# Mutating an antibody Fv against a Chloroflexota N-acetyltransferase

The binder covered a surface of strands, helices and connecting loops on an N-acetyltransferase from a Chloroflexota bacterium. In the starting antibody Fv, the light chain lay mainly over the strands, while the heavy chain reached the helices and nearby loops. All structures and binding changes described here were computed, not measured.

Target sequence: MNDTPGEGPRIVDAPDAGRYEARLDGQLVGFSEYRLRQDRIIFVHTVVLPEFEGRGFGSRLAAGALDDARARGLSVVPRCPFIAAYIRGHPAYADLVSGSAGEGPAQPAVD

Starting design: VH: QVQLVQSGAEVKKTGSSVKVSCKASGYDIGKIGIHWVRQAPGQALEWMGHFIPNLNTTKYNDKFKGRVTLTVDRSMSTAYMELSSLRSEDTAMYYCKTRVPRRDYWGQGTMVTVSS VL: DIVMTQSPDSLAVSLGERATINCKSSQSLYDEDDDINSLTWYQQKPGQPPKLLIYWSNKRASGVPDRFSGSGSGTDFTLTISSLQAEDVAVYYCQNTDDDPPTFGQGTKVEIK

Modelled complex:
């Protein structure tokens, strides 16, 4: 693999496959599967391929996917444990999540 | 600030067409898109369609049988709704609204009056 | 199309009392992938565009007072105003916000008794 600093994988939407993909020099290194609805995106499963683990590519994938969801005006439903954990560690994305969807009475959303 | 500003009121004859504009500021109309909703006097809200320019996806309420055309001019940040073959039942307030899920931005409405 | 039916068509409620509006959909609005019901409530005052109150059946939109709450699941939903105030006089609409067409209920007019 190319270890050139600063470039990292390119994060792209693959709507036919229902996922965001992280690609390094054209090679798939990880993906984040989603279900798309009219007003929200449900992240269901995230994988960094084993030979690419430990290089921060999962975090790059999460950031790229969440940035794109924001640009598209979508709320985020983080059913994927990896995306959920990433959001907890990066409060700048908390506004994409409208509380605990499906957990009963909710506190008011924070803008 | 997100703002949607619609064109002014229209008086039209049965059988003609109307084109309502909706100018967006404060967000990217090409990525988020627009819904169109109408409300006849004293009646319920009625969804007409939406356009998502980034996905080149348009959906229409079949009730209108192809009489509605939704377009976006991204260079002018303006959405358009054209309704053809106007009938008296098309007399209504026409609204554009954003697709932003947690913030609800509506145009001020455009009254279209159709008379024979 | 999903038919949205509200009840009652109108109601009169004394200031400070509870107002309850029901909405029934002809098909379930529940999505098991995220446990969300795609049901939206709007408030509309005369001469104004509708204002979002509740999304996903029970989430208050930004700036909506906590006297407004939504409940229900599947096909049966309720909007509750726990202590009606003068500024709450309006017509209330439910809408299925599932995919096409996102149909509206016929509206419920709320008045001060």
């Amino acid at each position: 693999m190319n270890d050139t600093p600063g470039e990292g994988p390119r994060i792209v939407d693959a709507p036919d496959a229902g996922r965001y993909e992280a690609r390094l020099d054209g090679q798939l290194v990880g993906f984040s599967e989603y279900r798309l609805r009219q007003d929200r995106i449900i992240f269901v499963h995230t994988v960094v391929l084993p030979e690419f683990e430990g290089r921060g590519f999962g975090s790059r994938l999460a950031a790229g996917a969440l940035d794109d969801a924001r640009a598209r005006g979508l709320s985020v439903v983080p059913r994927c444990p990896f995306i959920a954990a990433y959001i907890r560690g990066h409060p700048a994305y908390a506004d994409l999540v409208s509380g605990s969807a499906g957990e009963g009475p909710a506190q008011p959303a924070v803008d | 600030q997100v703002q949607l500003v619609q064109s002014g009121a229209e008086v039209k004859k049965t059988g003609s067409s109307v084109k309502v504009s909706c100018k967006a500021s404060g967000y990217d109309i090409g990525k988020i898109g627009i819904h169109w909703v109408r409300q006849a006097p004293g009646q319920a809200l009625e969804w007409m369609g939406h356009f998502i320019p980034n996905l080149n996806t348009t959906k229409y309420n079949d009730k209108f049988k192809g009489r509605v055309t939704l377009t976006v001019d991204r260079s002018m940040s303006t959405a358009y709704m054209e309704l053809s073959s106007l009938r008296s039942e098309d007399t209504a307030m026409y609204y554009c609204k954003t697709r932003v899920p947690r913030r609800d931005y509506w145009g001020q409405g455009t009254m279209v009056t159709v008379s024979s | 199309d999903i038919v949205m039916t509200q009840s009652p068509d109108s109601l009169a409620v004394s200031l400070g009392e509870r107002a309850t509006i029901n909405c029934k959909s002809s098909q379930s609005l529940y999505d098991e992938d995220d446990d969300i019901n795609s049901l939206t409530w709007y408030q509309q005052k005369p001469g104004q565009p509708p204002k979002l109150l509740i999304y996903w059946s029970n989430k208050r939109a930004s700036g909506v007072p906590d006297r407004f709450s939504g409940s229900g699941s599947g096909t049966d939903f309720t909007l509750t105003i726990s202590s009606l105030q003068a500024e709450d006089v309006a017509v209330y609409y439910c809408q299925n916000t599932d995919d096409d067409p996102p149909t509206f209920g016929q509206g419920t007019k709320v008045e001060i008794k």

Residues are numbered sequentially along each chain, not by an antibody scheme. Each trial mutated the running best, initially the starting design, and was compared with it.

## Trial 1: heavy-chain G33->F

Heavy-chain G33, in CDR-H1, had no lasting target contact. With G33->F present, the binder's hold on the target was predicted to tighten. The new ring packed on target Q38, and heavy-chain Y27 gained contact with target A71 and G73. Phenylalanine probably filled space that glycine had left empty. The mutation was carried forward.

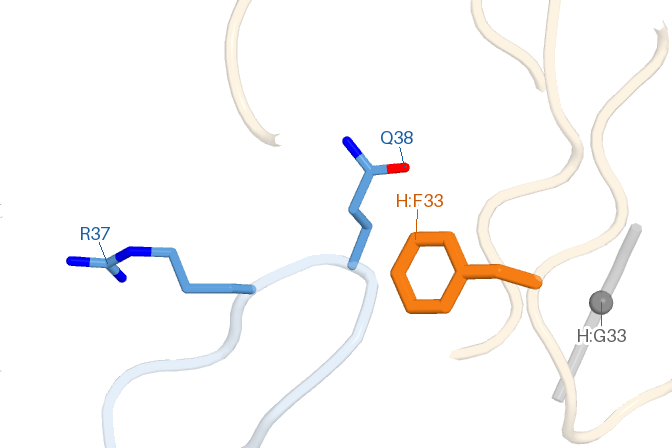
Heavy-chain G33->F near target R37 and Q38, with the old binder overlaid on the new pose, the old residue gray, the new orange and target residues blue. Only one of the repeated predictions is pictured each time, with dashes for its possible hydrogen bonds; the text goes by what most predictions agree on, which may be fewer bonds.

## Trial 2: heavy-chain K31->R

Heavy-chain K31, in CDR-H1, formed a salt bridge with target D68 and rested against target R72. Predicted affinity with K31->R stayed about level with the running best. Arginine kept both contacts, though its charge lay close to that of R72, suggesting that either basic side chain could serve. Lysine was retained.

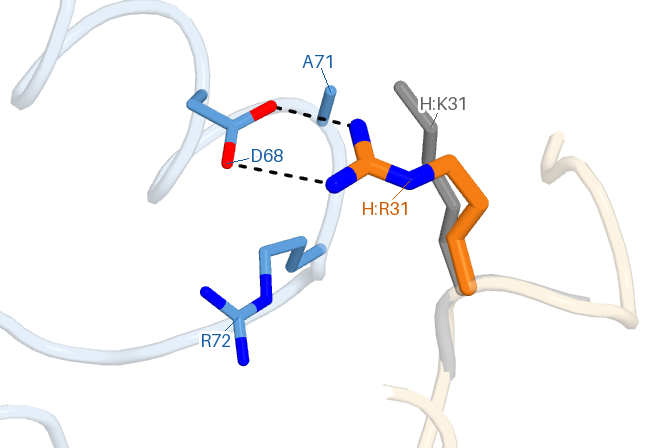
Heavy-chain K31->R with target D68, A71 and R72.

## Trial 3: heavy-chain N54->D

Heavy-chain N54, in CDR-H2, lay against target L36. Versus the running best, N54->D bound worse in the prediction. The aspartate paired with target R72, and heavy-chain K31 reached target A71, but the L36 contact disappeared, as did the bridge from light-chain D35 to target R79. Those losses may have outweighed the new charge pair, and the mutation was dropped.

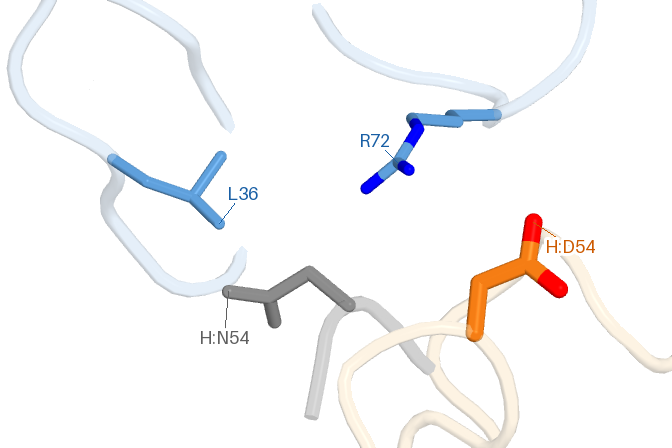
Heavy-chain N54->D with target L36 and R72.

## Trial 4: heavy-chain H35->T, light-chain D31->Q and W56->Y

Heavy-chain H35 grazed target Q38. Light-chain D31 bridged target R37 and R40, while light-chain W56, in CDR-L2, hydrogen-bonded to target D39 and covered R40, S75 and S98. The binder carrying all three mutations fell far short of the running best in predicted binding and was discarded. It could not be placed reliably on the target, so no new contacts explained the result.

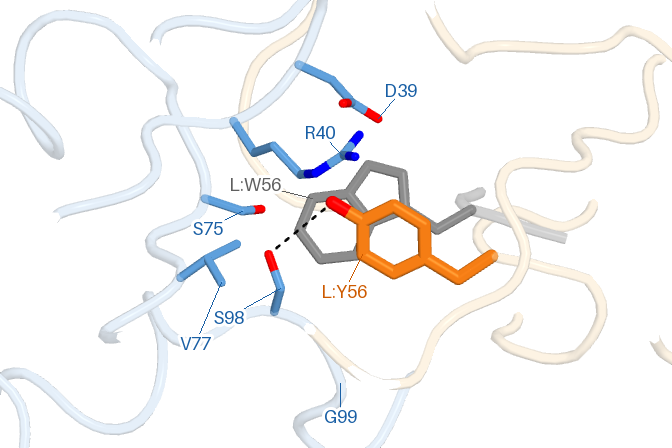
Light-chain W56->Y with target D39, R40, S75 and S98.

## Trial 5: heavy-chain L55->K, light-chain S38->D

Heavy-chain L55, in CDR-H2, had no stable contact, and light-chain S38, in CDR-L1, hydrogen-bonded to target R40. Compared with the running best, the two mutations were predicted to enhance affinity. The aspartate formed a salt bridge with R40, while the lysine found no steady partner. The added charge pair was the likelier cause, although neither mutation was tried alone. Both were carried forward.

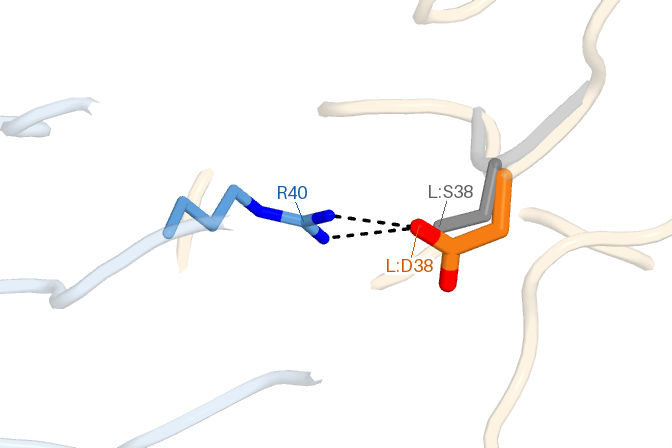
Light-chain S38->D with target R40.

## Trial 6: light-chain D31->W

Light-chain D31, in CDR-L1, made salt bridges with target R37 and R40. With D31->W in place, the binder's grip was expected to loosen. Tryptophan lay against R37 but could not balance its charge, and light-chain D33 and D35 lost their bridges to target R37 and R79, respectively. Bulk appeared to be a poor substitute for negative charge here, and the aspartate stayed.

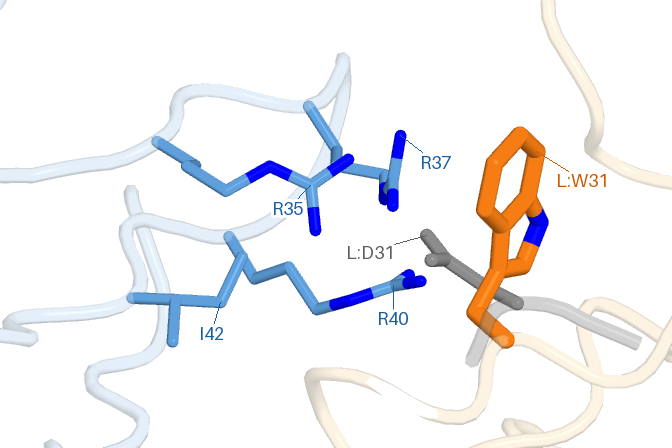
Light-chain D31->W with target R35, R37, R40 and I42.

## Trial 7: heavy-chain R102->Q, light-chain D38->L and D99->N

Heavy-chain R102, in CDR-H3, skimmed the target around S75, D95 and S98. Light-chain D38 bridged target R40, and light-chain D99, in CDR-L3, brushed target Q38. Predicted affinity for this combination dropped far below the running best.

The glutamine only grazed D95, the leucine scarcely reached R40, and the asparagine had no steady contact. Light-chain D31 and D33 lost bridges to target R37 and R35, respectively, though light-chain D34 gained one to R37. Disrupted charge pairing probably contributed, and none of the mutations was kept.

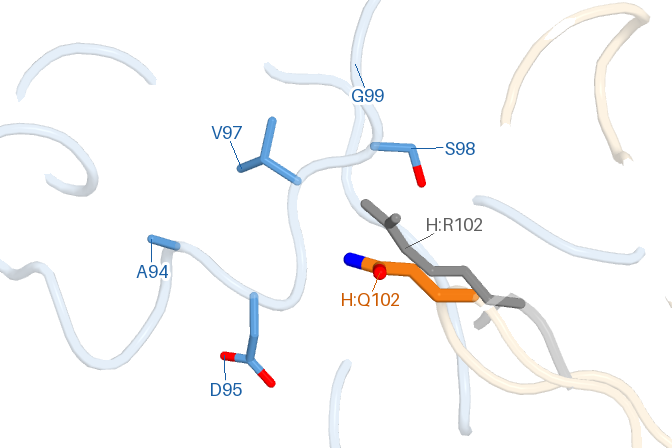
Heavy-chain R102->Q with target A94, D95, V97, S98 and G99.

## Trial 8: light-chain D33->E, D35->N and D99->E

Light-chain D33 bridged target R35 and R37, light-chain D35 bridged target R79, and light-chain D99 lightly touched target Q38. Against the running best, this variant was computed to bind worse. Light-chain E33 kept R35 and made a backbone hydrogen bond with R79 but lost R37. The asparagine lost its hold on R79, while light-chain E99 remained marginal. The missing salt bridges plausibly explained the decline, and the variant was set aside.

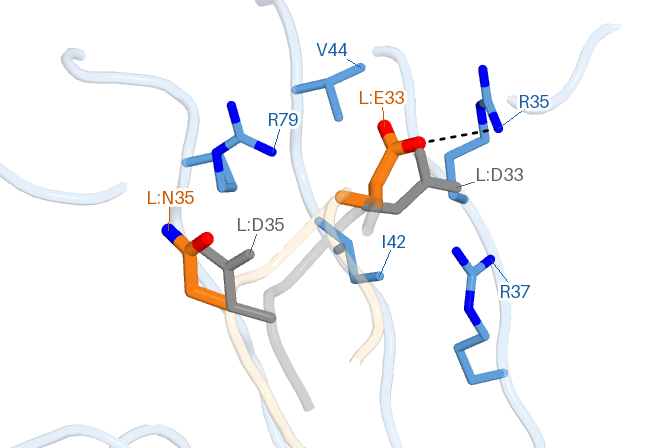
Light-chain D33->E and D35->N with target R35, R37 and R79.

## Trial 9: heavy-chain N54->L and R99->N

Heavy-chain N54 touched target L36, and heavy-chain R99, in CDR-H3, formed a salt bridge with target D39. The binder bearing both mutations was predicted to underperform the running best by a wide margin. Leucine packed against target L36 and R72, but the shorter, neutral asparagine only skimmed target Q38, D39 and G73. Losing the D39 bridge was a likely cause, though it was not isolated. Neither mutation was kept.

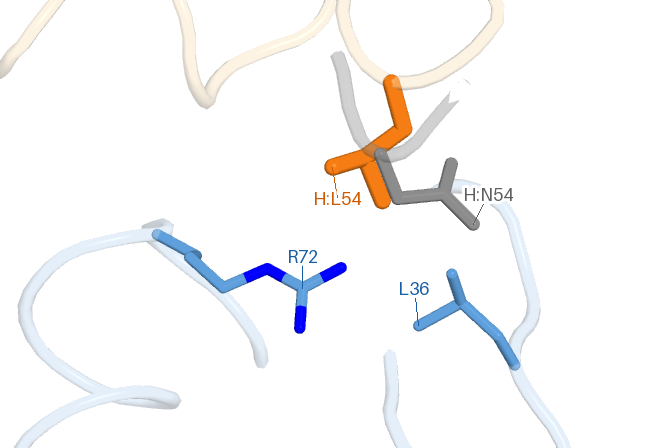
Heavy-chain N54->L with target L36 and R72.

## Trial 10: heavy-chain R99->Y and V100->I, light-chain I36->L

Heavy-chain R99 paired with target D39, heavy-chain V100 rested on target G73, and light-chain I36 lay against target R40. Relative to the running best, these mutations were predicted to reduce affinity greatly. The binder shifted, with tyrosine packing on target Q38 and the two new aliphatic side chains hardly reaching G73 and R40. The lost D39 bridge and looser packing may both have mattered. The set was dropped.

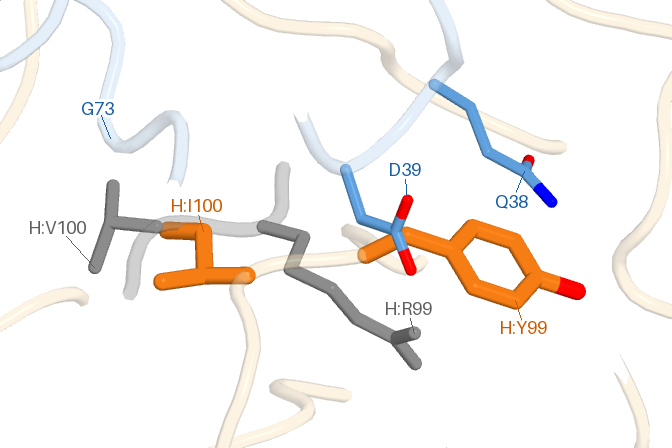
Heavy-chain R99->Y and V100->I with target Q38, D39 and G73.

## Trial 11: heavy-chain Y27->E, F33->W and R102->L

Heavy-chain Y27 covered target A71 and G73, heavy-chain F33 met target Q38, and heavy-chain R102 skimmed the surface around target D95 and S98. With these mutations present, the modelled hold loosened sharply.

In an altered pose, glutamate had no steady contact, tryptophan moved to target R72 and L74, and leucine sat on S98. Heavy-chain K31 lost its contacts with target D68 and R72. Removing one ring and enlarging another may have unseated CDR-H1. The running best stood.

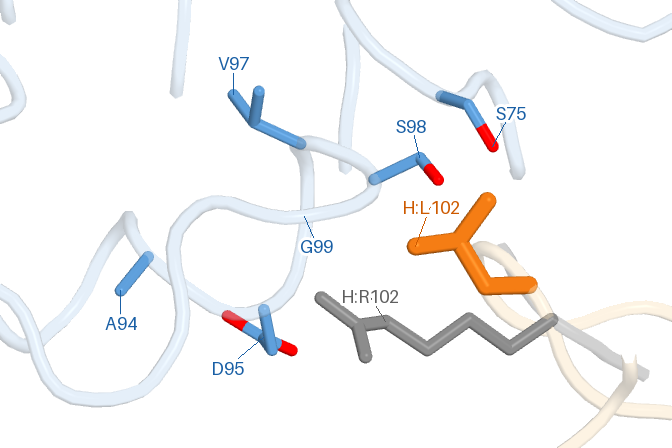
Heavy-chain R102->L with target S75, D95 and S98.

## Trial 12: light-chain S57->A and D98->N

Light-chain S57, in CDR-L2, had no persistent contact, and light-chain D98, in CDR-L3, made a backbone hydrogen bond with target Q38. Computed affinity for this pair remained about that of the running best. Neither new residue held a contact, while light-chain D33 gained a backbone hydrogen bond with target R79. The lost bond was perhaps minor or offset by the new one. The pair was not adopted.

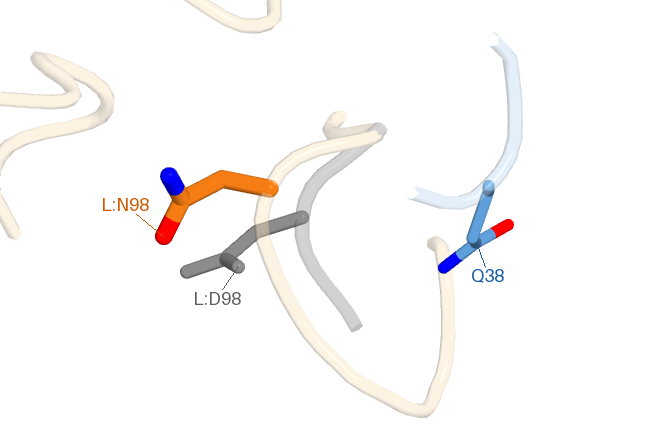
Light-chain D98->N with target Q38.

## Trial 13: light-chain D34->S and D38->W

Both light-chain aspartates bridged target R40, and D34 also touched target I42 and made a backbone hydrogen bond with target R79. Versus the running best, the double mutant was predicted to bind far worse. No dependable pose emerged, but stripping acids from around R40 while adding a bulky ring could have spoiled both charge and fit. The aspartates were retained.

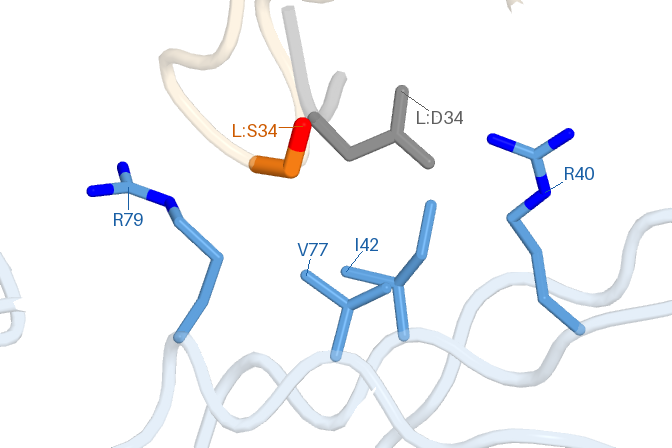
Light-chain D34->S with target R40, I42, V77 and R79.

## Trial 14: heavy-chain K31->A, I32->D and F33->K

Heavy-chain K31 bridged target D68 and, with heavy-chain I32, lay against target R72, while heavy-chain F33 covered target Q38. The binder with this rewritten stretch of CDR-H1 trailed far behind the running best in predicted binding and was discarded. Its position on the target was uncertain, leaving the cause open, though charged side chains may have been poor replacements for nonpolar packing.

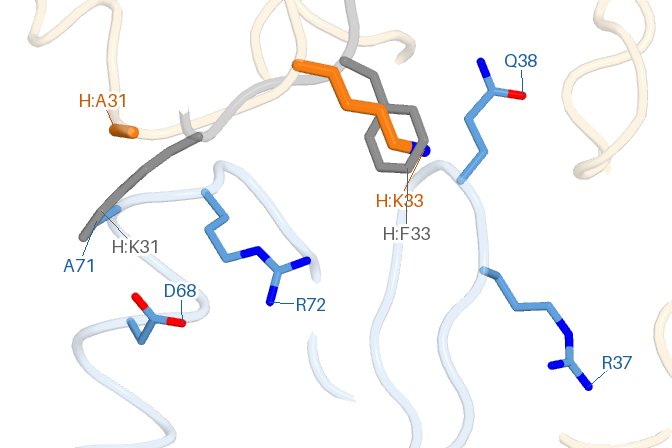
Heavy-chain K31->A and F33->K with target R37, Q38, D68, A71 and R72.

## Trial 15: heavy-chain P101->R, light-chain N58->S and P102->Q

Heavy-chain P101, in CDR-H3, rested on target G73, L74 and S75. Light-chain N58, in CDR-L2, had no regular contact, and light-chain P102, in CDR-L3, grazed target Q38. Compared with the running best, the three mutations were expected to enhance affinity.

The arginine bridged target D95 and formed a backbone-to-backbone hydrogen bond with G73, despite lying near positively charged target R70. The glutamine hydrogen-bonded to Q38, and the serine stayed unengaged. Heavy-chain packing was gained at target P15 and L36 and partly lost at target Q38, R72 and G73. The new polar contacts probably helped, although their shares could not be separated. All three mutations were carried forward.

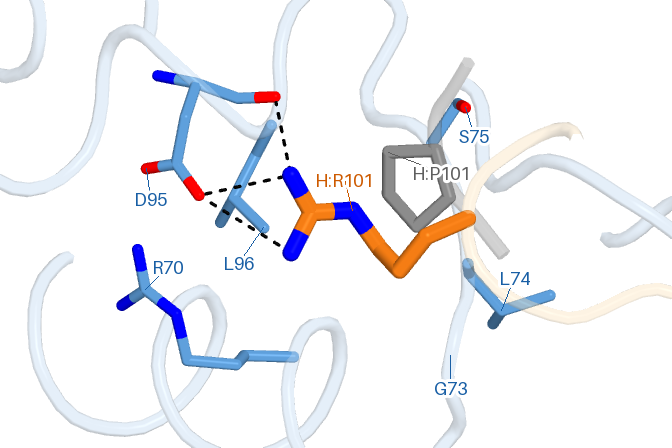
Heavy-chain P101->R with target R70, G73, L74, S75 and D95.

## Trial 16: heavy-chain R101->Y, light-chain D31->L and D35->N

Heavy-chain R101 engaged target G73 and D95, light-chain D31 bridged target R37 and R40, and light-chain D35 bridged target R79. Once all three were replaced, the predicted hold weakened. The binder moved, and tyrosine kept the G73 backbone bond while packing against and hydrogen-bonding to target D95 and L96. Leucine only brushed its arginines, and asparagine lost contact. The tyrosine's contacts apparently could not offset the missing salt bridges, and the variant was dropped.

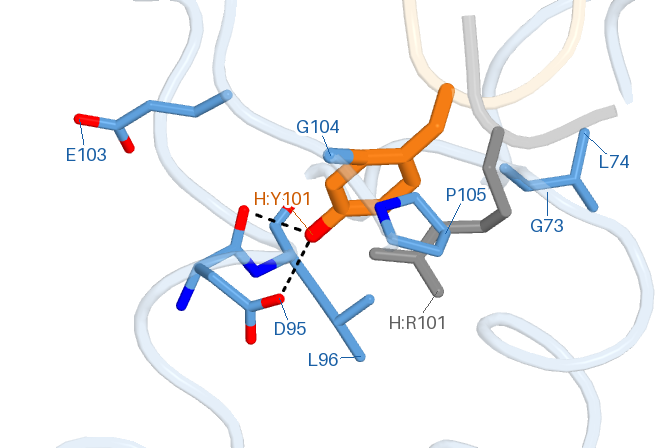
Heavy-chain R101->Y with target G73, D95, L96 and P105.

## Trial 17: heavy-chain F33->V, light-chain D38->R

Heavy-chain F33 lay across target L36, R37 and Q38, and light-chain D38 bridged target R40 close to target D39. Predicted affinity with these mutations was greatly diminished versus the running best. The complex could not be modelled with confidence. Valine may have left a gap, and the new arginine may have repelled R40. Neither mutation was kept.

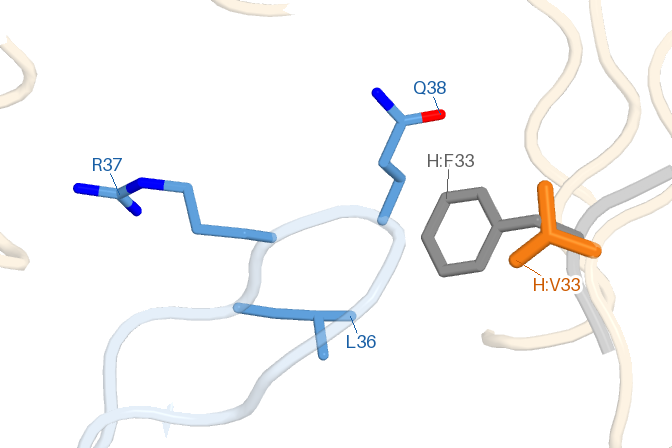
Heavy-chain F33->V, overlaid on the earlier design's pose, with target L36, R37 and Q38.

## The final design

The overall best came from trial 15 and was predicted to bind far better than the starting design, with a confidently modelled interface. It carried heavy-chain G33->F, L55->K and P101->R, and light-chain S38->D, N58->S and P102->Q.

Final design: VH: QVQLVQSGAEVKKTGSSVKVSCKASGYDIGKIFIHWVRQAPGQALEWMGHFIPNKNTTKYNDKFKGRVTLTVDRSMSTAYMELSSLRSEDTAMYYCKTRVRRRDYWGQGTMVTVSS VL: DIVMTQSPDSLAVSLGERATINCKSSQSLYDEDDDINDLTWYQQKPGQPPKLLIYWSSKRASGVPDRFSGSGSGTDFTLTISSLQAEDVAVYYCQNTDDDPQTFGQGTKVEIK

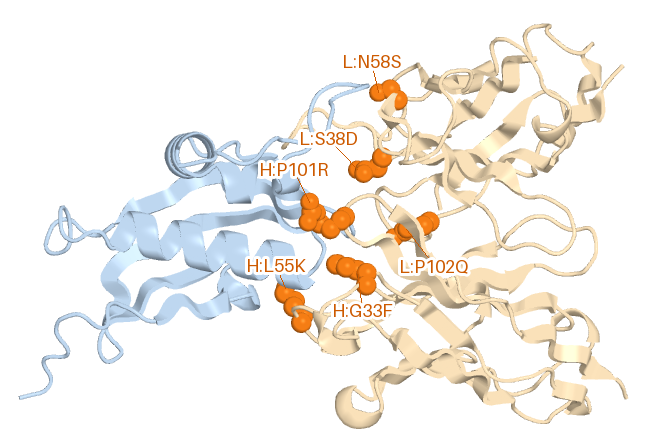
The whole final complex, with the target pale blue, the binder pale orange and side chains that differ from the start as orange spheres.

## What the predictions favored

The predictions favored an acidic CDR-L1 facing target R35, R37, R40 and R79, with aspartates at light-chain 31, 33, 34, 35 and 38. Every variant that removed one of these charges fared worse, although only position 31 was tested alone. Light-chain I36 and W56 added packing around target R40.

On the heavy chain, they favored basic side chains opposite the target's acids: R99 for target D39 and R101 for target D95. Lysine and arginine served about equally at heavy-chain 31. Aromatic rings suited heavy-chain 33, where phenylalanine covered target L36 to Q38, and heavy-chain 27, where tyrosine covered target A71 to G73. Polar heavy-chain H35 and light-chain Q102 hydrogen-bonded to target Q38, as heavy-chain R102 did to target S75 and the backbone of target D95 and L96.

The predictions argued against neutral or positive replacements for the CDR-L1 aspartates, against aspartate at heavy-chain 54 and, from combined mutations only, against giving up heavy-chain F33 or R99. Predicted gains came from designs that added packing or polar partners while keeping the light chain's salt bridges to the arginine patch.